Biochemist: A phenylalanine sits in a loop among acidic residues at this site on the anti-sigma factor antagonist from Nonomuraea. That protein is our target, and its partner is an 87-residue minibinder.

Target sequence: MIVRPDGEGTVLLAGELDTLGARVLREHLESWFLRPSGRRLVLDASAVTFMDVAGLRVLVWAHERLGESGGELVLRRPAHPVLRLLDVCGPHGLVIDLD

Starting binder: SFEDLWKKLIEKLEKNKDPKRLKSDFKALLRKGVPRSEDYKVAKKQADKVFERIIKNSEDNGGKVVLDEEIKEDLEDLYEFLLKVLN

The two are predicted to dock like this:
């Protein structure tokens, strides 16, 4: 799992968002949340090739954490494996941007 | 019912039944019970990961099965996913 900042408020995700990938993402986002940050975080998921329930749990955690501070999480361009898991495990409340 | 099968799986693990055999039996269940191949791939990978950890912990503890918090969380995640994708 690769987590890479890509400008203000955007983070690129690549690889597998499984238990290990979820821990990597959570650690990165915990560091992100310590800073005075903008109201919008975009997670670009176009290069995520696999996701399981552990990955979904981290996304929901981040969504709720941003909501507590008046912010917004957007999951951008999720590929089919991510979309399928979201469909199976709904409702999840995540904001999806397919553009 | 799947709930009953799951409870028996957990009981066998807690009673130190052979986790390698349980892994094999459980994966055979997944192949027959999960209708969509993409859902089977997710369930199989989740099952492989959690059983690999159970087996390793058993080897590190003289053959005794130890279900730590991480394993229990992974088992619950697998259970919740399977509730939604088994027929």
């Amino acid at each position: 799992m690769i987590v890479r900042p890509d400008g203000e408020g955007t983070v690129l995700l690549a690889g597998e968002l499984d238990t290990l990938g979820a821990r990597v993402l959570r650690e990165h986002l915990e560091s992100w949340f310590l800073r005075p940050s903008g109201r919008r975080l975009v997670l670009d998921a176009s290069a995520v090739t696999f996701m399981d329930v552990a990955g979904l749990r981290v996304l929901v955690w981040a969504h709720e954490r941003l909501g507590e501070s008046g912010g917004e999480l957007v999951l951008r361009r999720p590929a089919h494996p991510v979309l399928r898991l979201l469909d199976v495990c709904g409702p999840h409340g995540l904001v999806i941007d397919l553009d | 019912s799947f709930e009953d099968l799951w409870k028996k799986l957990i009981e066998k693990l807690e009673k130190n039944k052979d986790p390698k055999r349980l892994k094999s039996d459980f994966k055979a269940l997944l192949r027959k019970g999960v209708p969509r191949s993409e859902d089977y791939k997710v369930a199989k990978k989740q099952a492989d990961k959690v059983f690999e950890r159970i087996i390793k912990n058993s080897e590190d503890n003289g053959g005794k099965v130890v279900l730590d918090e991480e394993i229990k969380e992974d088992l619950e995640d697998l259970y919740e996913f399977l509730l939604k994708v088994l027929n």

How do they fit together?

Structural biologist: Every structure and outcome here comes from computation, not from experiment. The binder's third helix runs past that phenylalanine, F50, and the target's E16, D18 and D52, and also meets its H80 and R84. The fourth helix faces the target's R23 and R57 and a hydrophobic patch of V53, L85 and V88.

Biochemist: Each replacement goes into the best binder so far, the parent sequence. What does D to P at position 74 do?

Structural biologist: Predicted binding is essentially unchanged, so the parent sequence stays. In the fourth helix, aspartate and proline alike only graze the target's T19. The binder shifts, gaining contacts such as a hydrogen bond from its K45 to the backbone of target T49, and losing others, including one from its E38 to target H80. These may roughly cancel.

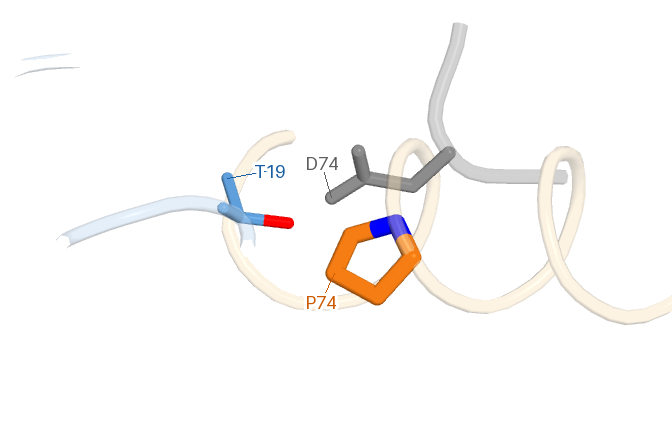
D to P at position 74 beside target T19, with the old side chain gray, the new one orange and target residues blue. In every panel, a dashed line is a polar contact in that particular model; only those that persist from model to model count as bonds in the text.

Biochemist: And V to L at position 42?

Structural biologist: Predicted affinity is higher, and this mutant becomes the parent sequence. The valine, in the third helix, rests against target F50 and D52, whereas leucine lies against F50 and R84. Binder Q46 now reaches F50 too, and binder K49 adds a salt bridge to target E16 and packing against D18. The longer hydrophobic side chain probably fills the space better and settles the helix against the target.

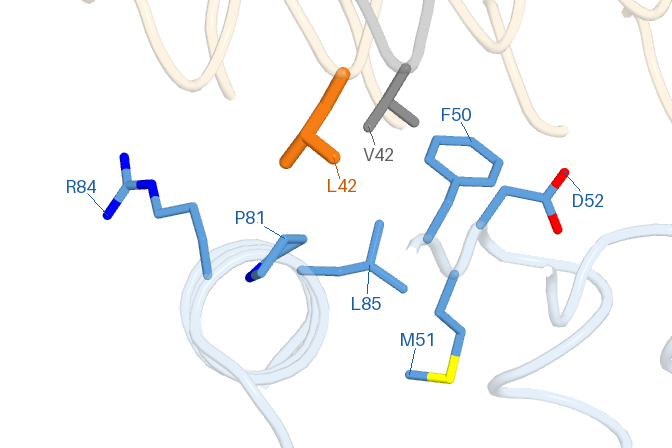
V to L at position 42, with target F50, M51, D52, P81, R84 and L85.

Biochemist: What about K to S at position 49?

Structural biologist: That is predicted to weaken binding greatly. In the parent sequence, this third-helix lysine forms salt bridges with target E16 and D18 and lies against D18 and F50. Serine is short and uncharged, so it cannot replace those salt bridges. The mutant has no reliably predicted placement on the target, and lysine stays.

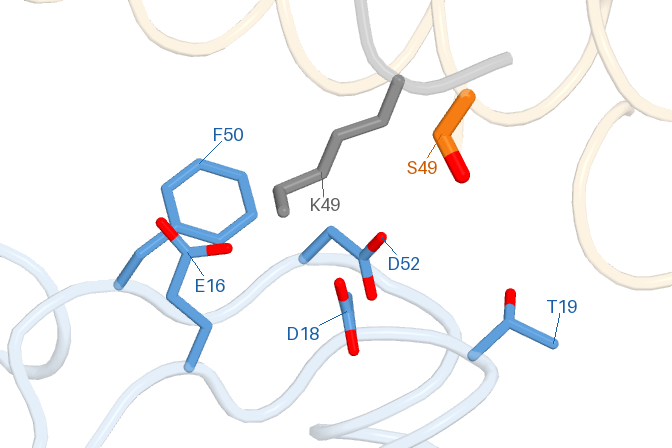
K to S at position 49, with target E16, D18, T19, F50 and D52.

Biochemist: One helical turn away, how does K to R at position 45 fare?

Structural biologist: Predicted binding is much weaker. Either side chain forms a salt bridge with target E16 and rests on F50, so the contacts do not explain the drop. Arginine's broad guanidinium group may fit less comfortably, but that is a guess. We keep lysine.

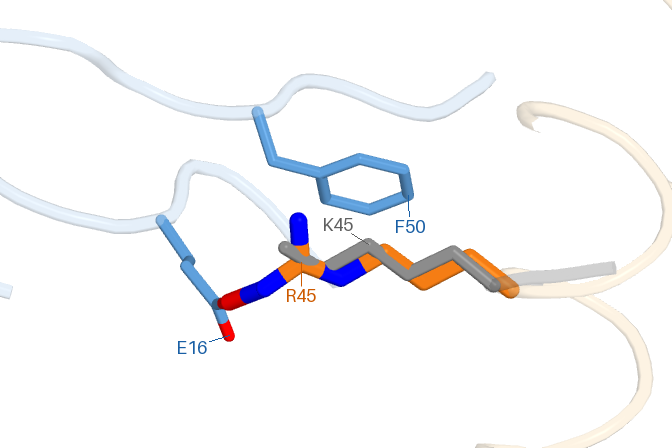
K to R at position 45, with target E16 and F50.

Biochemist: Take E to D at position 38.

Structural biologist: It is expected to help, and it joins L42 in the parent sequence. Near the start of the third helix, glutamate hydrogen-bonds to target H80 and meets R84 through both packing and a salt bridge. Aspartate keeps the hydrogen bond and the packing but gives up the salt bridge. A shorter, less flexible side chain might hold H80 at lower cost, though the contacts alone do not account for the gain.

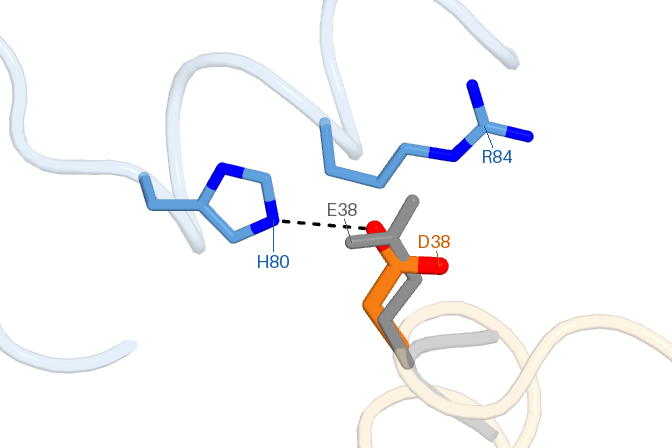
E to D at position 38, with target H80 and R84.

Biochemist: What happens with R to N at position 53?

Structural biologist: Predicted affinity is far lower, so arginine stays. This third-helix residue has no persistent contact with the target, yet with asparagine the binder cannot be placed with confidence. No lost contact explains that. Arginine might support the helix, which asparagine favors less, or supply a useful positive charge at a distance.

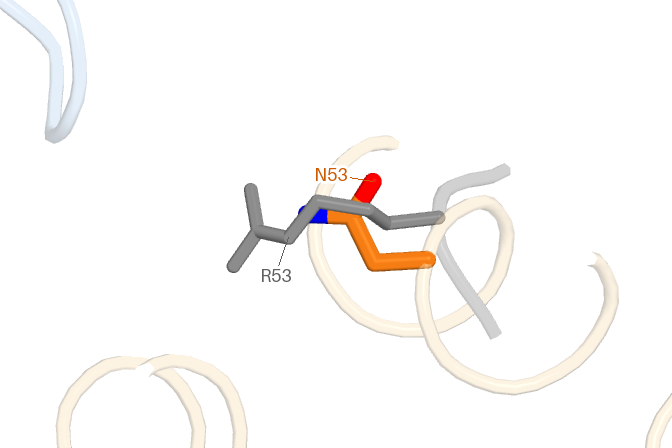
R to N at position 53, with no target residue near enough to be drawn.

Biochemist: And R to W at position 36?

Structural biologist: The replacement is expected to hurt badly and is dropped. The arginine, in the loop before the third helix, lies against target R84 despite their like charges. Tryptophan makes no lasting contact with the target, and binder D38 also loses its packing against R84. Arginines can stack, especially with acidic groups nearby, so the packing here may be worth more than the repulsion costs.

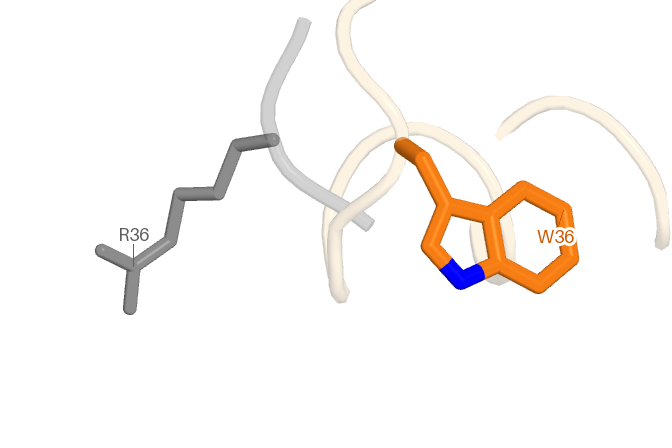
R to W at position 36, with the old binder laid onto the new pose and no target residue near enough to be drawn.

Biochemist: Back at the lysine, what does K to A at position 49 give?

Structural biologist: Much weaker predicted binding. Alanine suits a helix, but its methyl group offers neither the charge for target E16 and D18 nor lysine's reach along F50. As with serine, no dependable pose emerges, and the parent sequence stands.

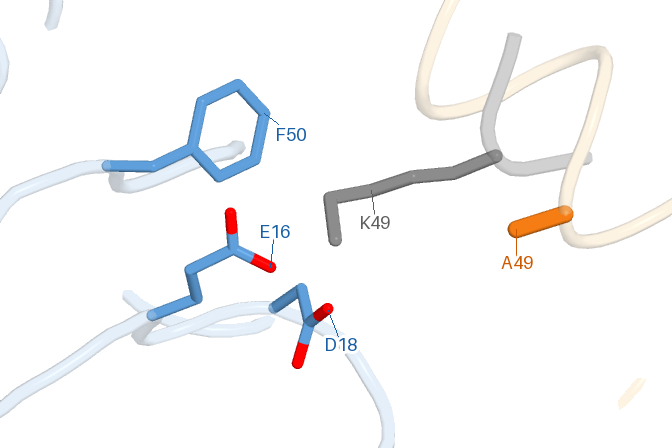
K to A at position 49, with target E16, D18 and F50.

Biochemist: Then what about K to R at position 49?

Structural biologist: This too is predicted to diminish binding sharply. Arginine preserves the salt bridges to target E16 and D18 and still lies against D18, but the contact with F50 is gone. Charge alone seems insufficient, and lysine, which we keep, may be better shaped to serve the acids and the ring together.

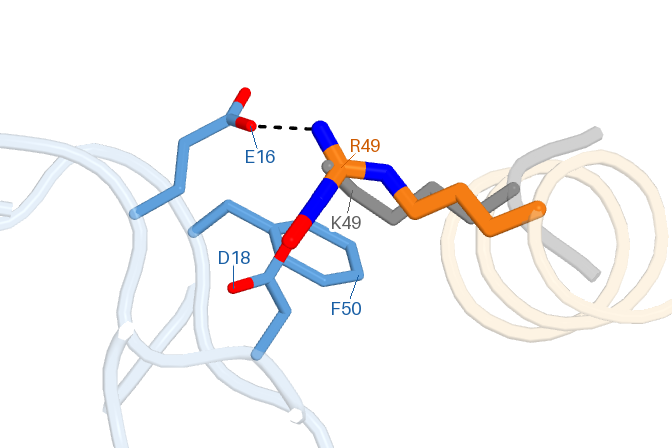
K to R at position 49, with target E16, D18 and F50.

Biochemist: How about A to V at position 28?

Structural biologist: Predicted affinity hardly moves. The position is in the second helix, and neither residue keeps up any contact with the target. The extra bulk appears tolerated but brings no benefit, so alanine remains.

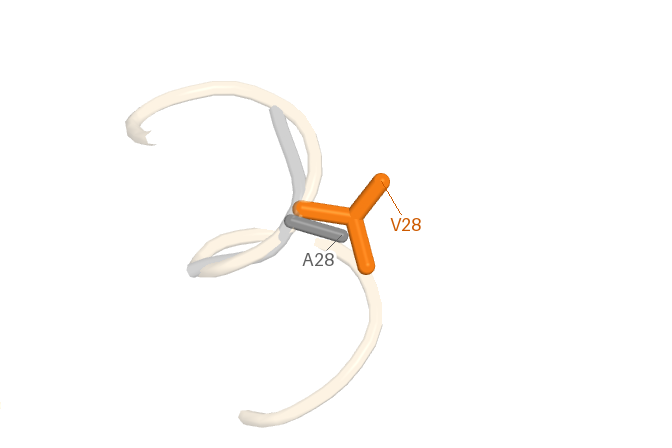
A to V at position 28, with no target residue near enough to be drawn.

Biochemist: What comes of D to I at position 39?

Structural biologist: A large fall in predicted affinity. This third-helix aspartate forms a salt bridge with target R84, which binder D38 does not do. Isoleucine cannot pair with that charge, and the mutant's position on the target becomes uncertain. The acid probably anchors this end of the helix, and it stays.

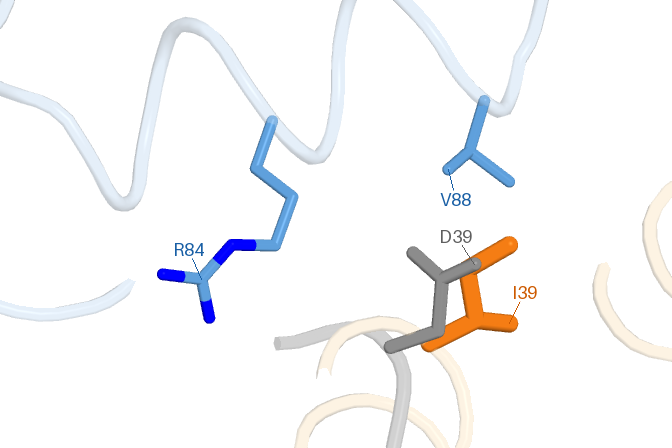
D to I at position 39, with target R84 and V88.

Biochemist: And D to N at position 74?

Structural biologist: That is predicted to strengthen binding, so the parent sequence now carries L42, D38 and N74. By this stage the aspartate hydrogen-bonds to target T19, and asparagine does the same. Removing a negative charge near the target's acidic loop may help. Proline also removed it, without benefit, in an earlier parent sequence, so the advantage may lie in being neutral while still able to hydrogen-bond.

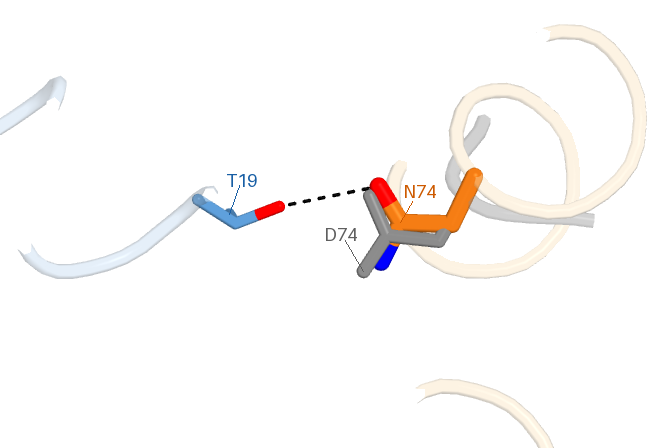
D to N at position 74, with target T19.

Biochemist: In this new parent sequence, what does K to S at position 49 do?

Structural biologist: Again, predicted binding is far weaker, though now there is a pose to examine. Serine touches target F50 and D52 and hydrogen-bonds to D52, but the salt bridges to E16 and D18 vanish. Binder L42 reaches target V88, and binder Q46 bonds to the backbone of M51 and V53. Meanwhile, binder R36 and D38 lose their packing on target R84, and D38 lets go of H80. The new contacts apparently cannot make up for the losses, so lysine is retained.

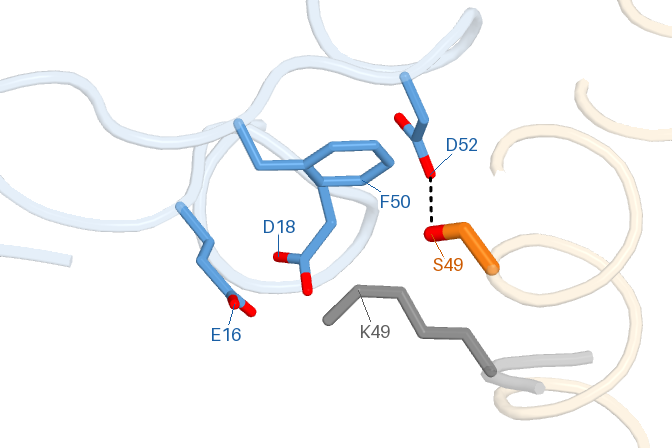
K to S at position 49, with target E16, D18, F50 and D52.

Biochemist: What about N to E at position 57?

Structural biologist: It is expected neither to help nor to hurt appreciably. This residue lies far along the third helix and has no stable contact with the target in either form, so the added charge presumably finds no partner there. Asparagine stays.

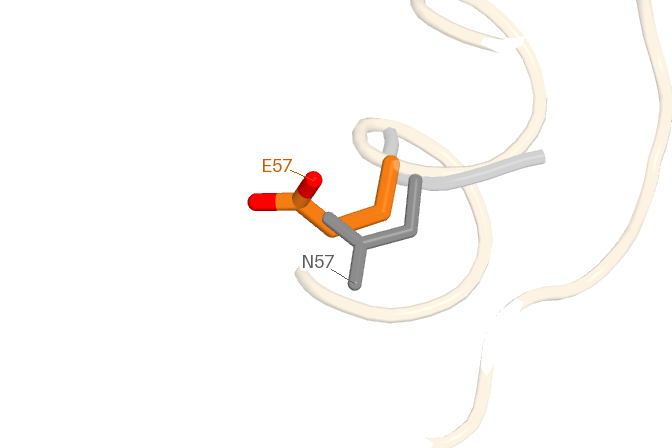
N to E at position 57, with no target residue near enough to be drawn.

Biochemist: And a charge reversal, E to K at position 80?

Structural biologist: Predicted binding stays about level. Although the position is in the fourth helix, neither side chain engages the target consistently, which probably explains the tolerance. The parent sequence keeps glutamate.

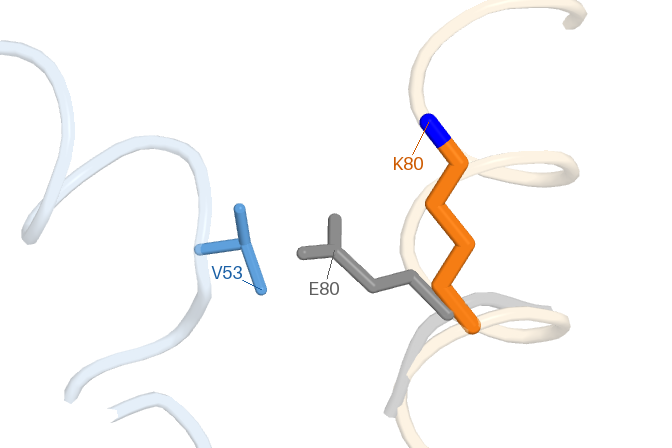
E to K at position 80, with target V53.

Biochemist: How does E to F at position 70 turn out?

Structural biologist: It is predicted to diminish binding substantially. Early in the fourth helix, glutamate rests against target T19 and forms a salt bridge with R23. Phenylalanine touches T19 and L20 but loses the salt bridge. The added hydrophobic contact seems a poor exchange, and we leave it out.

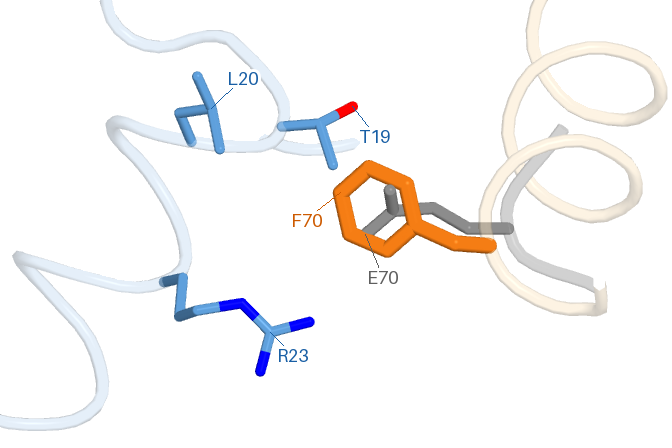
E to F at position 70, with target T19, L20 and R23.

Biochemist: And E to R at position 70?

Structural biologist: Predicted affinity is much lower here as well. Arginine still lies against target T19, but it puts a positive charge beside R23 where there was a salt bridge. Together with the phenylalanine mutant, this suggests that the pairing with R23 is what matters, so glutamate stays.

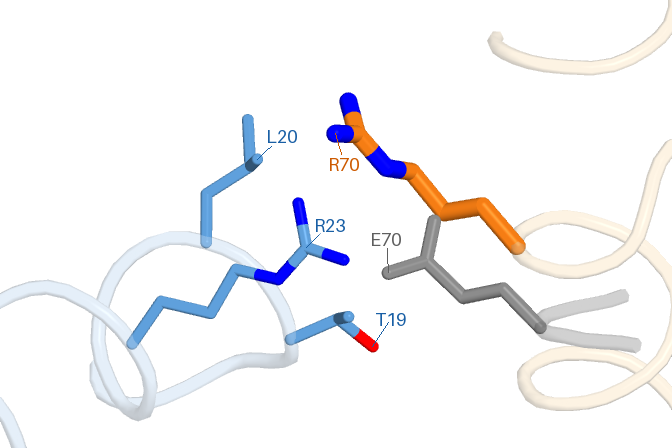
E to R at position 70, with target T19, L20 and R23.

Biochemist: Which design comes out best overall?

Structural biologist: The one with V to L at position 42, E to D at position 38 and D to N at position 74. Its predicted binding is far stronger than the starting binder's, and its interface is modelled with confidence.

Final binder: SFEDLWKKLIEKLEKNKDPKRLKSDFKALLRKGVPRSDDYKLAKKQADKVFERIIKNSEDNGGKVVLDEEIKENLEDLYEFLLKVLN

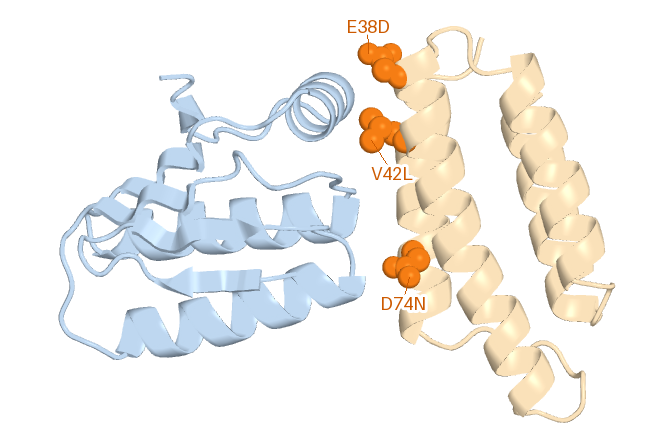
The whole final complex, with the target pale blue, the binder pale orange and the side chains that differ from the start as orange spheres.

Biochemist: So what does this target want from a binder?

Structural biologist: The predictions favor lysines at binder positions 45 and 49, lying along target F50 with their charges at E16 and, for K49, D18. Leucine at 42 fits between F50 and R84. Around target H80 and R84, they favor aspartates at 38 and 39 and arginine at 36. In the fourth helix, they favor glutamate at 70 for target R23 and a neutral amide at 74 for T19.

Binder E73 and D77 also pair with target R57, while binder F81, K84 and V85 cover target V88, but no mutant tests those positions. Binder positions 28, 57 and 80 are indifferent to the replacements tried.

The predictions argue against shortening K49, putting arginine at 45 or 49, giving up the acid at 39 or 70, and placing tryptophan at 36. They also favor keeping binder R53, even though it has no lasting contact with the target.